Substitutions in a nanobody against a DUF721 domain-containing protein

Target, the DUF721 domain-containing protein from a Patescibacteria bacterium: MLDIKTLLEKTIKKHGFNKKIAEKKVKEVFSQVVEQLFDKGLAYRVKPMNIKEGYLTVASLSDSSIEQIKIKEAKIISKINQELGEDIVKNIKYLS

Starting nanobody, numbered sequentially along the chain: EVQLVESGGGLVQAGGSLRLSCVASGIISSDGAMAWYRQPPGNERDWVATILYLGTRYADSVKGRFTVSRDNAKNTLYLQMNSLEPEDTATYYCWDAKRDIWGQGTLVTVSS

Predicted complex (target, then binder):
Amino acid sequence: MLDIKTLLEKTIKKHGFNKKIAEKKVKEVFSQVVEQLFDKGLAYRVKPMNIKEGYLTVASLSDSSIEQIKIKEAKIISKINQELGEDIVKNIKYLS
Amino acid sequence: EVQLVESGGGLVQAGGSLRLSCVASGIISSDGAMAWYRQPPGNERDWVATILYLGTRYADSVKGRFTVSRDNAKNTLYLQMNSLEPEDTATYYCWDAKRDIWGQGTLVTVSS
């Protein structure tokens, strides 16, 4: 007999695990897209941190790297969402 | 097949204003990213402004003077250009990031 509390705990655990996997995939795709559109150097200097409510938080080693990303921001977001198959990334937030 | 058509370009004196329009011949993504680029005579195409799902971005050279917006009911992206300078002279292109398509461009000439 399935206990309601046990079922709820399994659902929560599965949801938390799937969220971590999805976030890891978003971050991997971001770095791949930056490398494709620019180069490995820029992909190294701009680090994806997390995604929350459609905002992908990105840390940068330099302000010039942030400005390069902004030039192609629309393309970066479009390519990430195309790879993921849904519109997960809606904006990018920068930490410097 | 979706096509983008820019309009609103022309000759304007420095300090003047123009509003560019980019009309899609089909349904554009209301949530998709779109952008304006410009190509000055004899130069490469430069980024101007982007409208995102959640917000807008501007090149430093146009901040405070240009405003990007869209009207999804009309399938139209706008660029309001104020305080125009001769350095703003260029062919302006709109771009749909999701479909990776460009318009034909509209020429803006700013005289001193």

All structures and binding effects here were computed, and would need confirming by experiment.

Step 1. The binder received Leu52→Arg + Gly55→Arg + Asp100→Glu. In CDR2, Leu52 had rested against target Ile77 and Asn91, and Gly55 had grazed Asn91; in CDR3, Asp100 had formed a salt bridge with target Lys75. The variant ranked far lower than the starting baseline. It had no reliable placement on the target. Long, charged arginines may have crowded the area around Asn91, but no single substitution could be blamed.

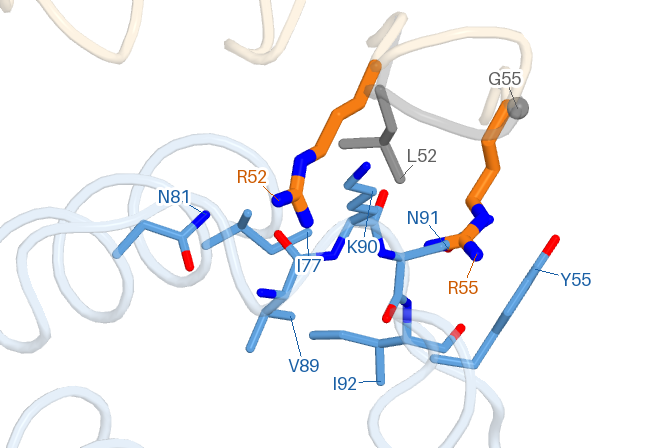
Leu52→Arg and Gly55→Arg laid onto the baseline pose near target Ile77 and Asn91, with old side chains gray, new ones orange and target residues blue. These views use one predicted model apiece and draw its polar contacts as dashes; the description keeps to bonds found in a majority of the models.

Step 2. Tyr53→Leu replaced a CDR2 residue that hydrogen-bonded to target Asp87 and lay against Asp87 and Lys90. Predicted affinity was essentially unchanged, and the baseline stayed. Leucine kept the packing without the hydrogen bond, suggesting that this bond contributed little.

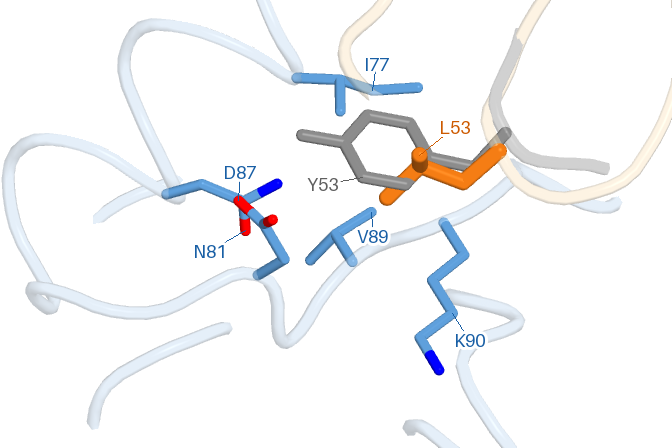
Tyr53→Leu beside target Asp87 and Lys90.

Step 3. Leu54→Tyr + Arg57→Lys + Trp95→His spanned CDR2 and CDR3. Leu54 had touched target Tyr55 and Lys90, its backbone hydrogen-bonding to Lys90 and Asn91. Arg57 had formed a salt bridge with target Glu73 and hydrogen bonds to Asn91 and the Ile92 backbone, while Trp95 had covered target Ala74 and Lys75. The predicted loss was large. No dependable pose emerged. Lysine keeps arginine's charge but lacks its branched hydrogen-bonding head, which was one possible cause among the three changes.

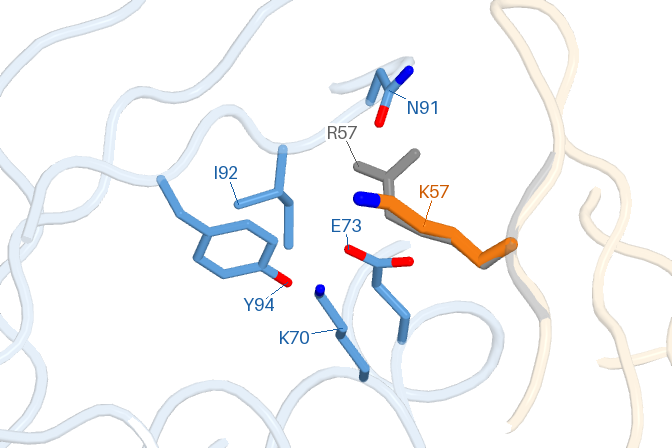
Arg57→Lys laid onto the baseline pose near target Glu73, Asn91 and Ile92.

Step 4. Leu52→Asp put a negative charge where leucine had met target Ile77 and Asn91. The modelled interface deteriorated sharply. The binder could not be placed with confidence, probably because a carboxylate pressed against isoleucine gives up water without finding a partner.

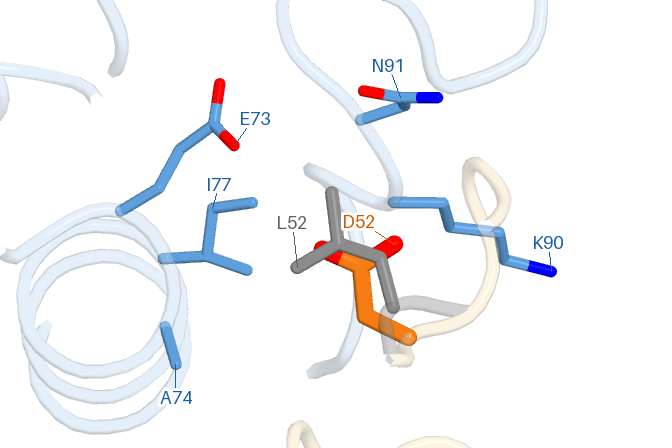
Leu52→Asp laid onto the baseline pose near target Ile77 and Asn91.

Step 5. Leu54→Pro altered the residue that lay against target Tyr55 and paired backbone to backbone with Lys90. This design ranked lower. Its pose was uncertain. Proline has no amide hydrogen and restricts the backbone, so it may have disturbed the pairing as well as removing leucine's reach.

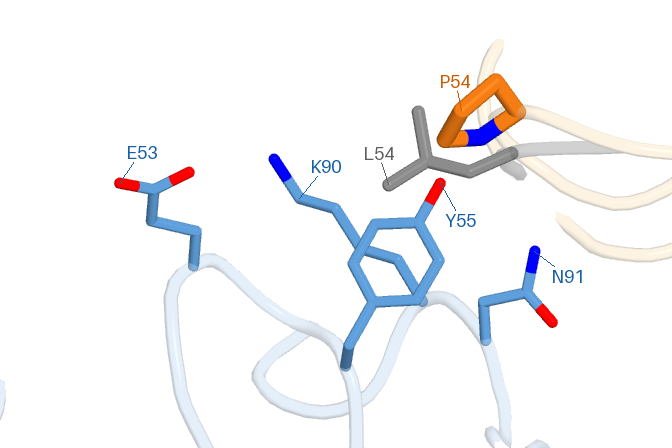
Leu54→Pro beside target Tyr55, Lys90 and Asn91.

Step 6. Next came Tyr53→Arg + Lys98→Ser + Asp100→Thr. Tyr53 had contacted target Asp87 and Lys90, the backbone of CDR3 residue Lys98 had hydrogen-bonded to target Gln82, and Asp100 had paired with target Lys75. Predicted affinity decreased. No convincing pose was found. Losing the salt bridge or bringing arginine near Lys90 could have been responsible, though neither was tested alone.

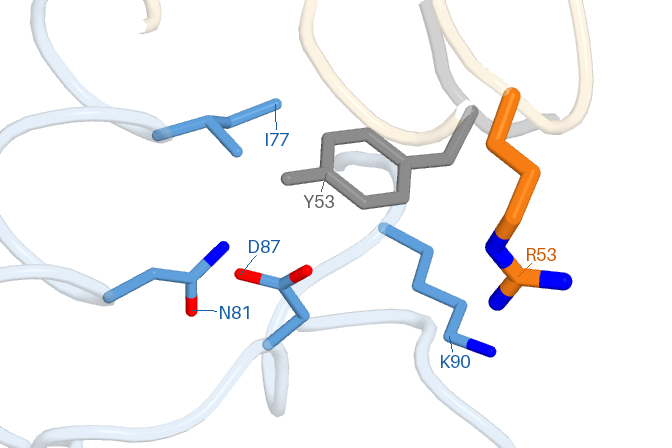
Tyr53→Arg laid onto the baseline pose near target Asp87 and Lys90.

Step 7. Ala33→Ser + Tyr53→Gln + Lys98→Phe touched each CDR. Ala33, in CDR1, had sat against target Ala74, Tyr53 against target Asp87 and Lys90, and Lys98 had offered its backbone to target Gln82. The modelled interface improved, and this became the baseline. Ser33 stayed against Ala74, which Leu52 now also reached, and Gln53 retained only Lys90. Phe98 lay along target Ser78 and Gln82, with backbone hydrogen bonds to both. Fuller coverage of this helix may have helped, but the credit belonged to the set.

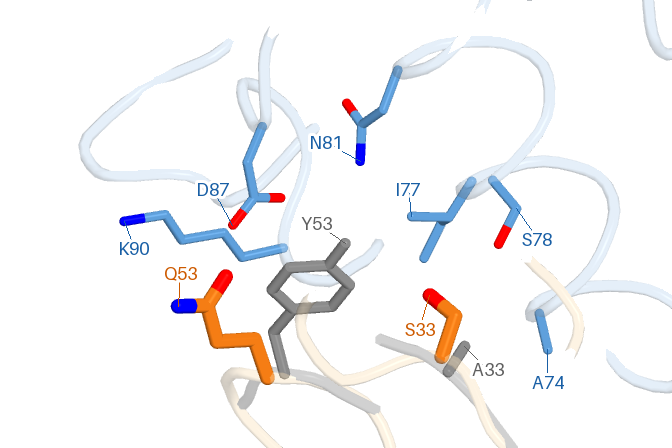
Tyr53→Gln and Ala33→Ser near target Ala74, Asp87 and Lys90.

Step 8. The binder then took Leu54→Thr + Arg57→Phe + Trp95→Glu. Leu54 had engaged target Tyr55, Lys90 and Asn91, Arg57 had bonded to target Glu73, Asn91 and Ile92, and Trp95 had leaned on target Lys75. The combination ranked far lower. It yielded no trustworthy pose. Phenylalanine cannot reproduce arginine's polar bonds, and the other positions lost nonpolar surface, so several causes were plausible.

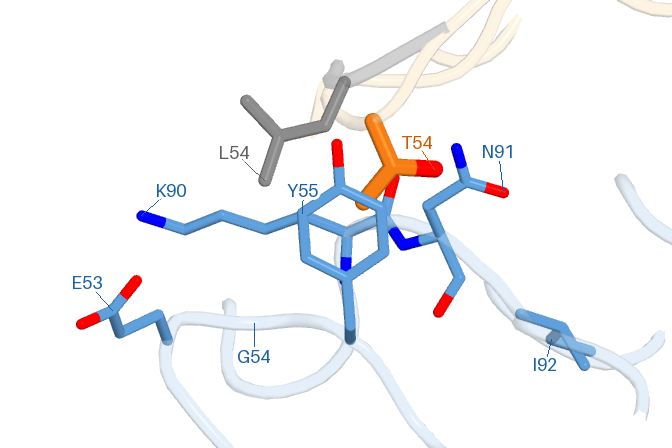
Leu54→Thr laid onto the baseline pose near target Tyr55, Lys90 and Asn91.

Step 9. Leu52→Val shortened the side chain lying against target Ala74, Ile77 and Asn91. The result was a predicted gain, and valine was carried forward. Val52 let go of Ala74 but kept Ile77 and Asn91. Binder Arg57 gained packing against target Lys70 and Tyr94, and framework residue Trp47 against Lys70. A smaller side chain that was still nonpolar, unlike aspartate, perhaps let its neighbours settle closer.

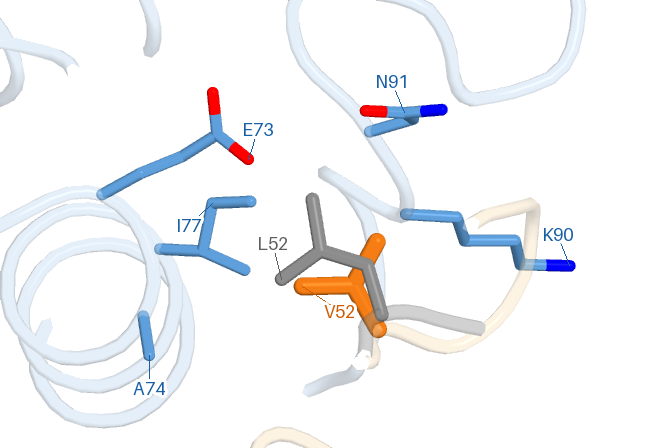
Leu52→Val beside target Ala74, Ile77 and Asn91.

Step 10. Gln53→Pro changed a residue whose only partner was target Lys90. Predicted affinity fell steeply. Proline still touched Lys90, but binder Arg57 lost its contact with target Tyr94. Since tyrosine, leucine and glutamine had all been accommodated here, the likely problem was proline's constraint on the CDR2 backbone.

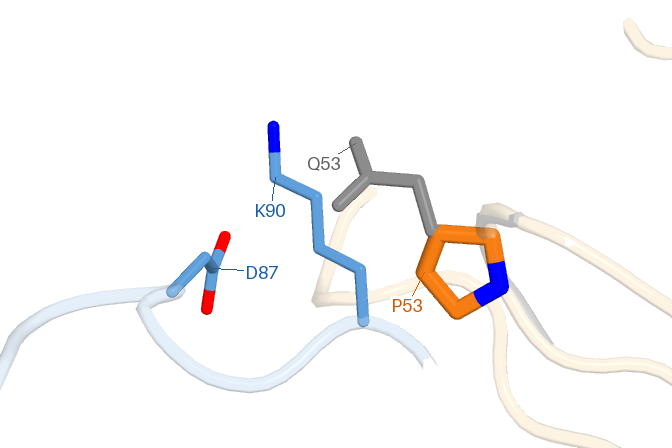
Gln53→Pro beside target Asp87 and Lys90.

Step 11. Asp31→Ile removed a CDR1 charge that only brushed the like-charged target Asp87. A large predicted loss followed. Ile31 made no consistent contact with the target, and the contacts did not explain the result.

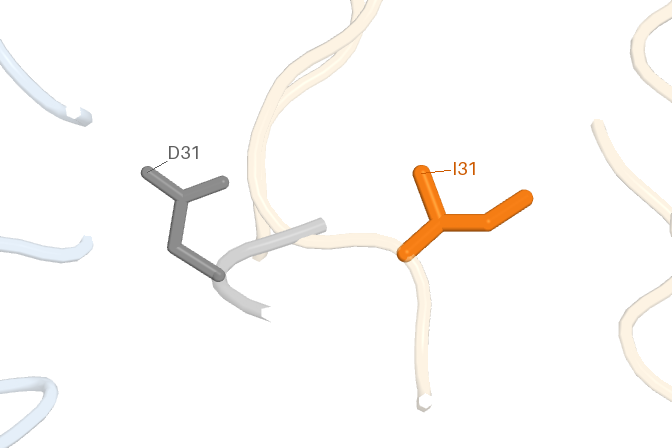
Asp31→Ile with the old binder laid onto the new pose and no target residue close enough to draw.

Step 12. Gln53→Trp + Leu54→Val + Phe98→Tyr were made together. Gln53 had touched target Lys90, Leu54 had engaged target Tyr55, Lys90 and Asn91, and Phe98 had contacted target Ser78 and Gln82. The modelled interface deteriorated badly. The binder's position became uncertain, and this step could not separate the added aromatic bulk from the shortening at position 54.

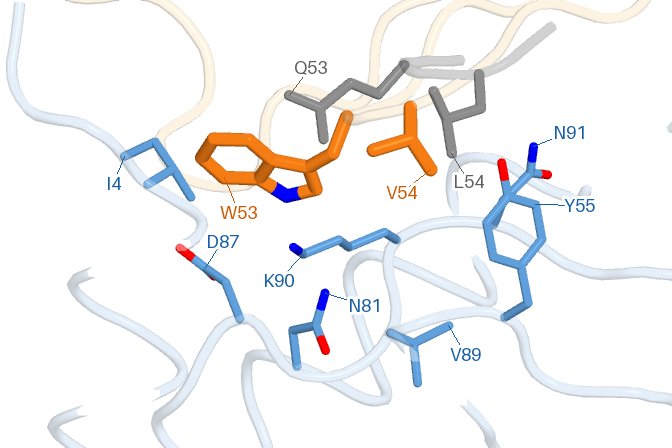
Leu54→Val and Gln53→Trp near target Tyr55, Asp87, Lys90 and Asn91.

Step 13. Leu54→Val was then made alone, where leucine packed against target Tyr55 and Lys90 and its backbone bonded to Lys90 and Asn91. It ranked far below the baseline. Valine retained all these contacts, so they offered no explanation; a subtler dependence on leucine's length and shape was possible. This substitution could by itself have accounted for the loss in step 12.

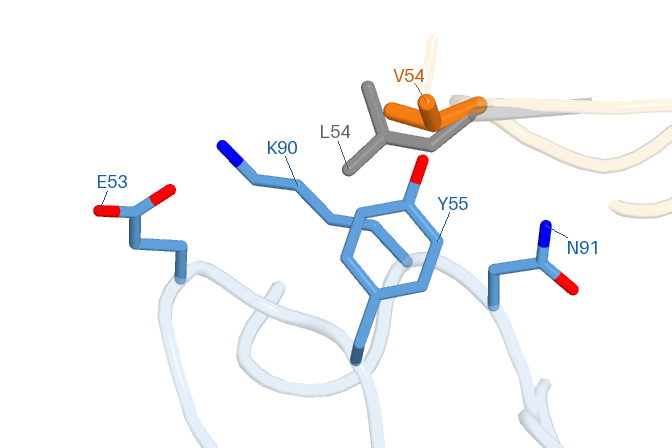
Leu54→Val beside target Tyr55, Lys90 and Asn91.

Step 14. Trp95→Tyr exchanged the CDR3 ring that lay over target Ala74 and Lys75. Predicted affinity increased greatly, giving a new baseline. Tyr95 packed against Lys75 only, and no added contact accounted for the gain. The smaller ring may have fitted the helix more comfortably while still covering the nonpolar stem of the lysine.

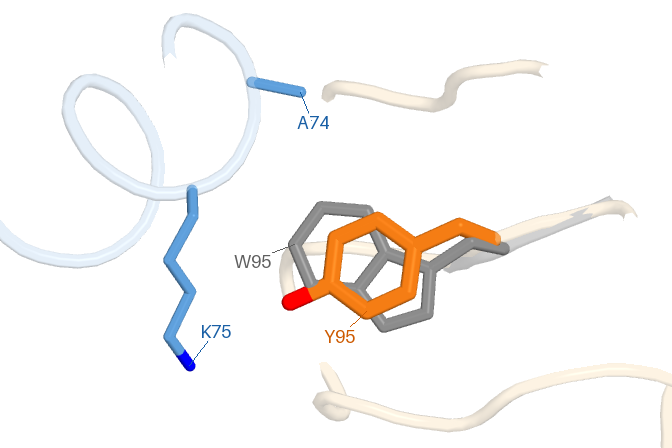
Trp95→Tyr beside target Ala74 and Lys75.

Step 15. Ser33→Arg lengthened the CDR1 residue facing target Ala74. The design ranked much lower. The binder adopted a different pose, with Arg33 against target Gln82 and Glu83 and forming a salt bridge with the latter. Arginine probably could not fit where alanine and serine had, and the new bridge evidently did not compensate.

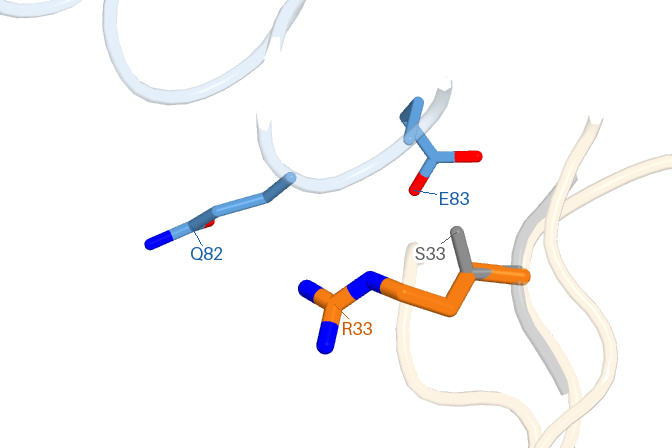
Ser33→Arg near target Gln82 and Glu83, with the old binder laid onto the new pose.

Step 16. Phe98→His replaced the residue that packed against target Gln82 and made backbone hydrogen bonds to Ser78 and Gln82. The ranking hardly moved, and phenylalanine stayed. His98 kept only the backbone bond to Gln82. The other contacts therefore seemed dispensable, a caution against crediting phenylalanine's packing for step 7.

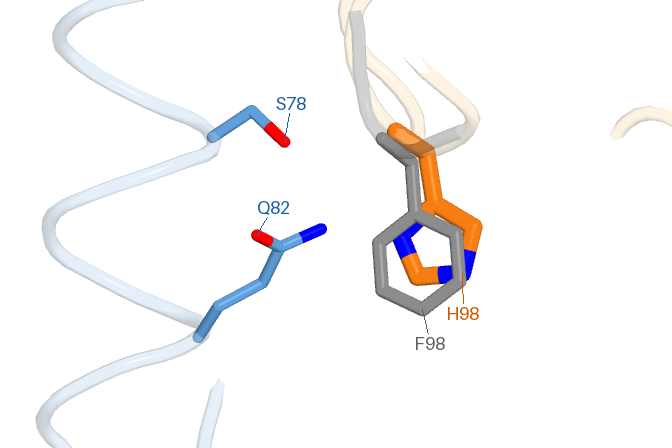
Phe98→His beside target Ser78 and Gln82.

Step 17. Ala35→Arg + Arg57→Ile + Asp100→Ala redistributed the binder's charges. Ala35, in CDR1, had just reached target Ala74. Arg57 had contacted target Lys70, Glu73, Asn91, Ile92 and Tyr94, and Asp100 had paired with target Lys75. The predicted loss was severe. No reliable pose remained. Removing the salt bridges and adding bulk near Ala74 were both plausible causes.

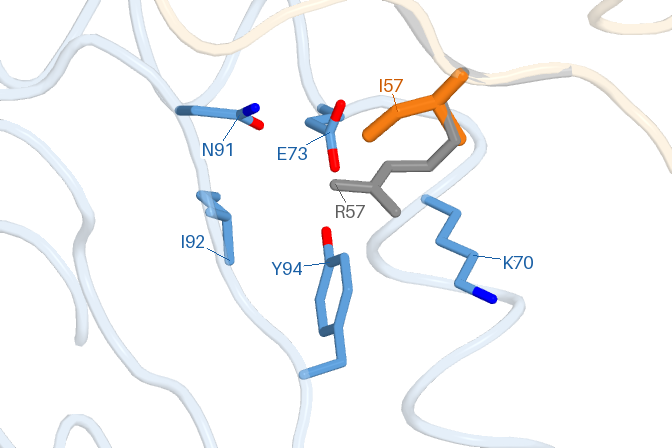
Arg57→Ile laid onto the baseline pose near target Lys70, Glu73, Asn91 and Tyr94.

The best design was the baseline from step 14, carrying Ala33→Ser + Leu52→Val + Tyr53→Gln + Trp95→Tyr + Lys98→Phe. It ranked far higher than the start, with a confidently modelled interface.

Final nanobody: EVQLVESGGGLVQAGGSLRLSCVASGIISSDGSMAWYRQPPGNERDWVATIVQLGTRYADSVKGRFTVSRDNAKNTLYLQMNSLEPEDTATYYCYDAFRDIWGQGTLVTVSS

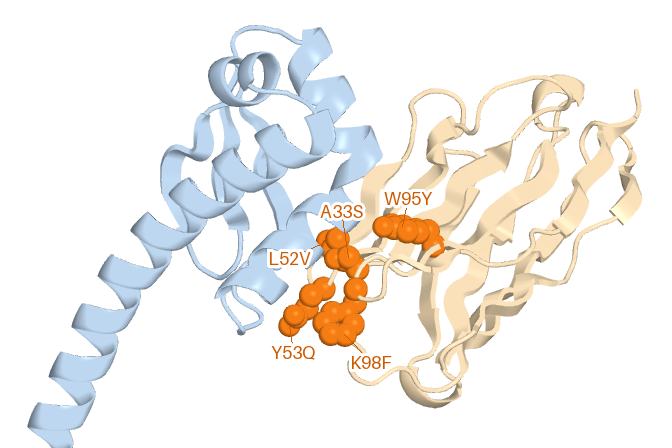
The whole final complex, with the target pale blue, the binder pale orange and the side chains that differ from the start as orange spheres.

The predictions favored a binder covering the target's helical face from Lys70 to Gln82 and the neighbouring stretch from Lys90 to Tyr94. On the binder, they favored a small residue at 33 facing target Ala74, a compact nonpolar valine at 52 against Ile77, leucine at 54 beside Tyr55 and Lys90, and tyrosine at 95 over Lys75. Binder Arg57 and Asp100 supplied salt bridges to target Glu73 and Lys75 and seemed worth keeping, although they were only replaced in combinations. Framework residues Tyr37 and Trp47, which met target Ile71, went untested. Binder positions 53 and 98 allowed some variety.

The predictions disfavored a bulky charge at binder position 33, aspartate at 52, proline at 53 or 54, valine at 54 and, for unclear reasons, isoleucine at 31. Overall, this target appeared to reward side chains of well-matched size more than extra contacts.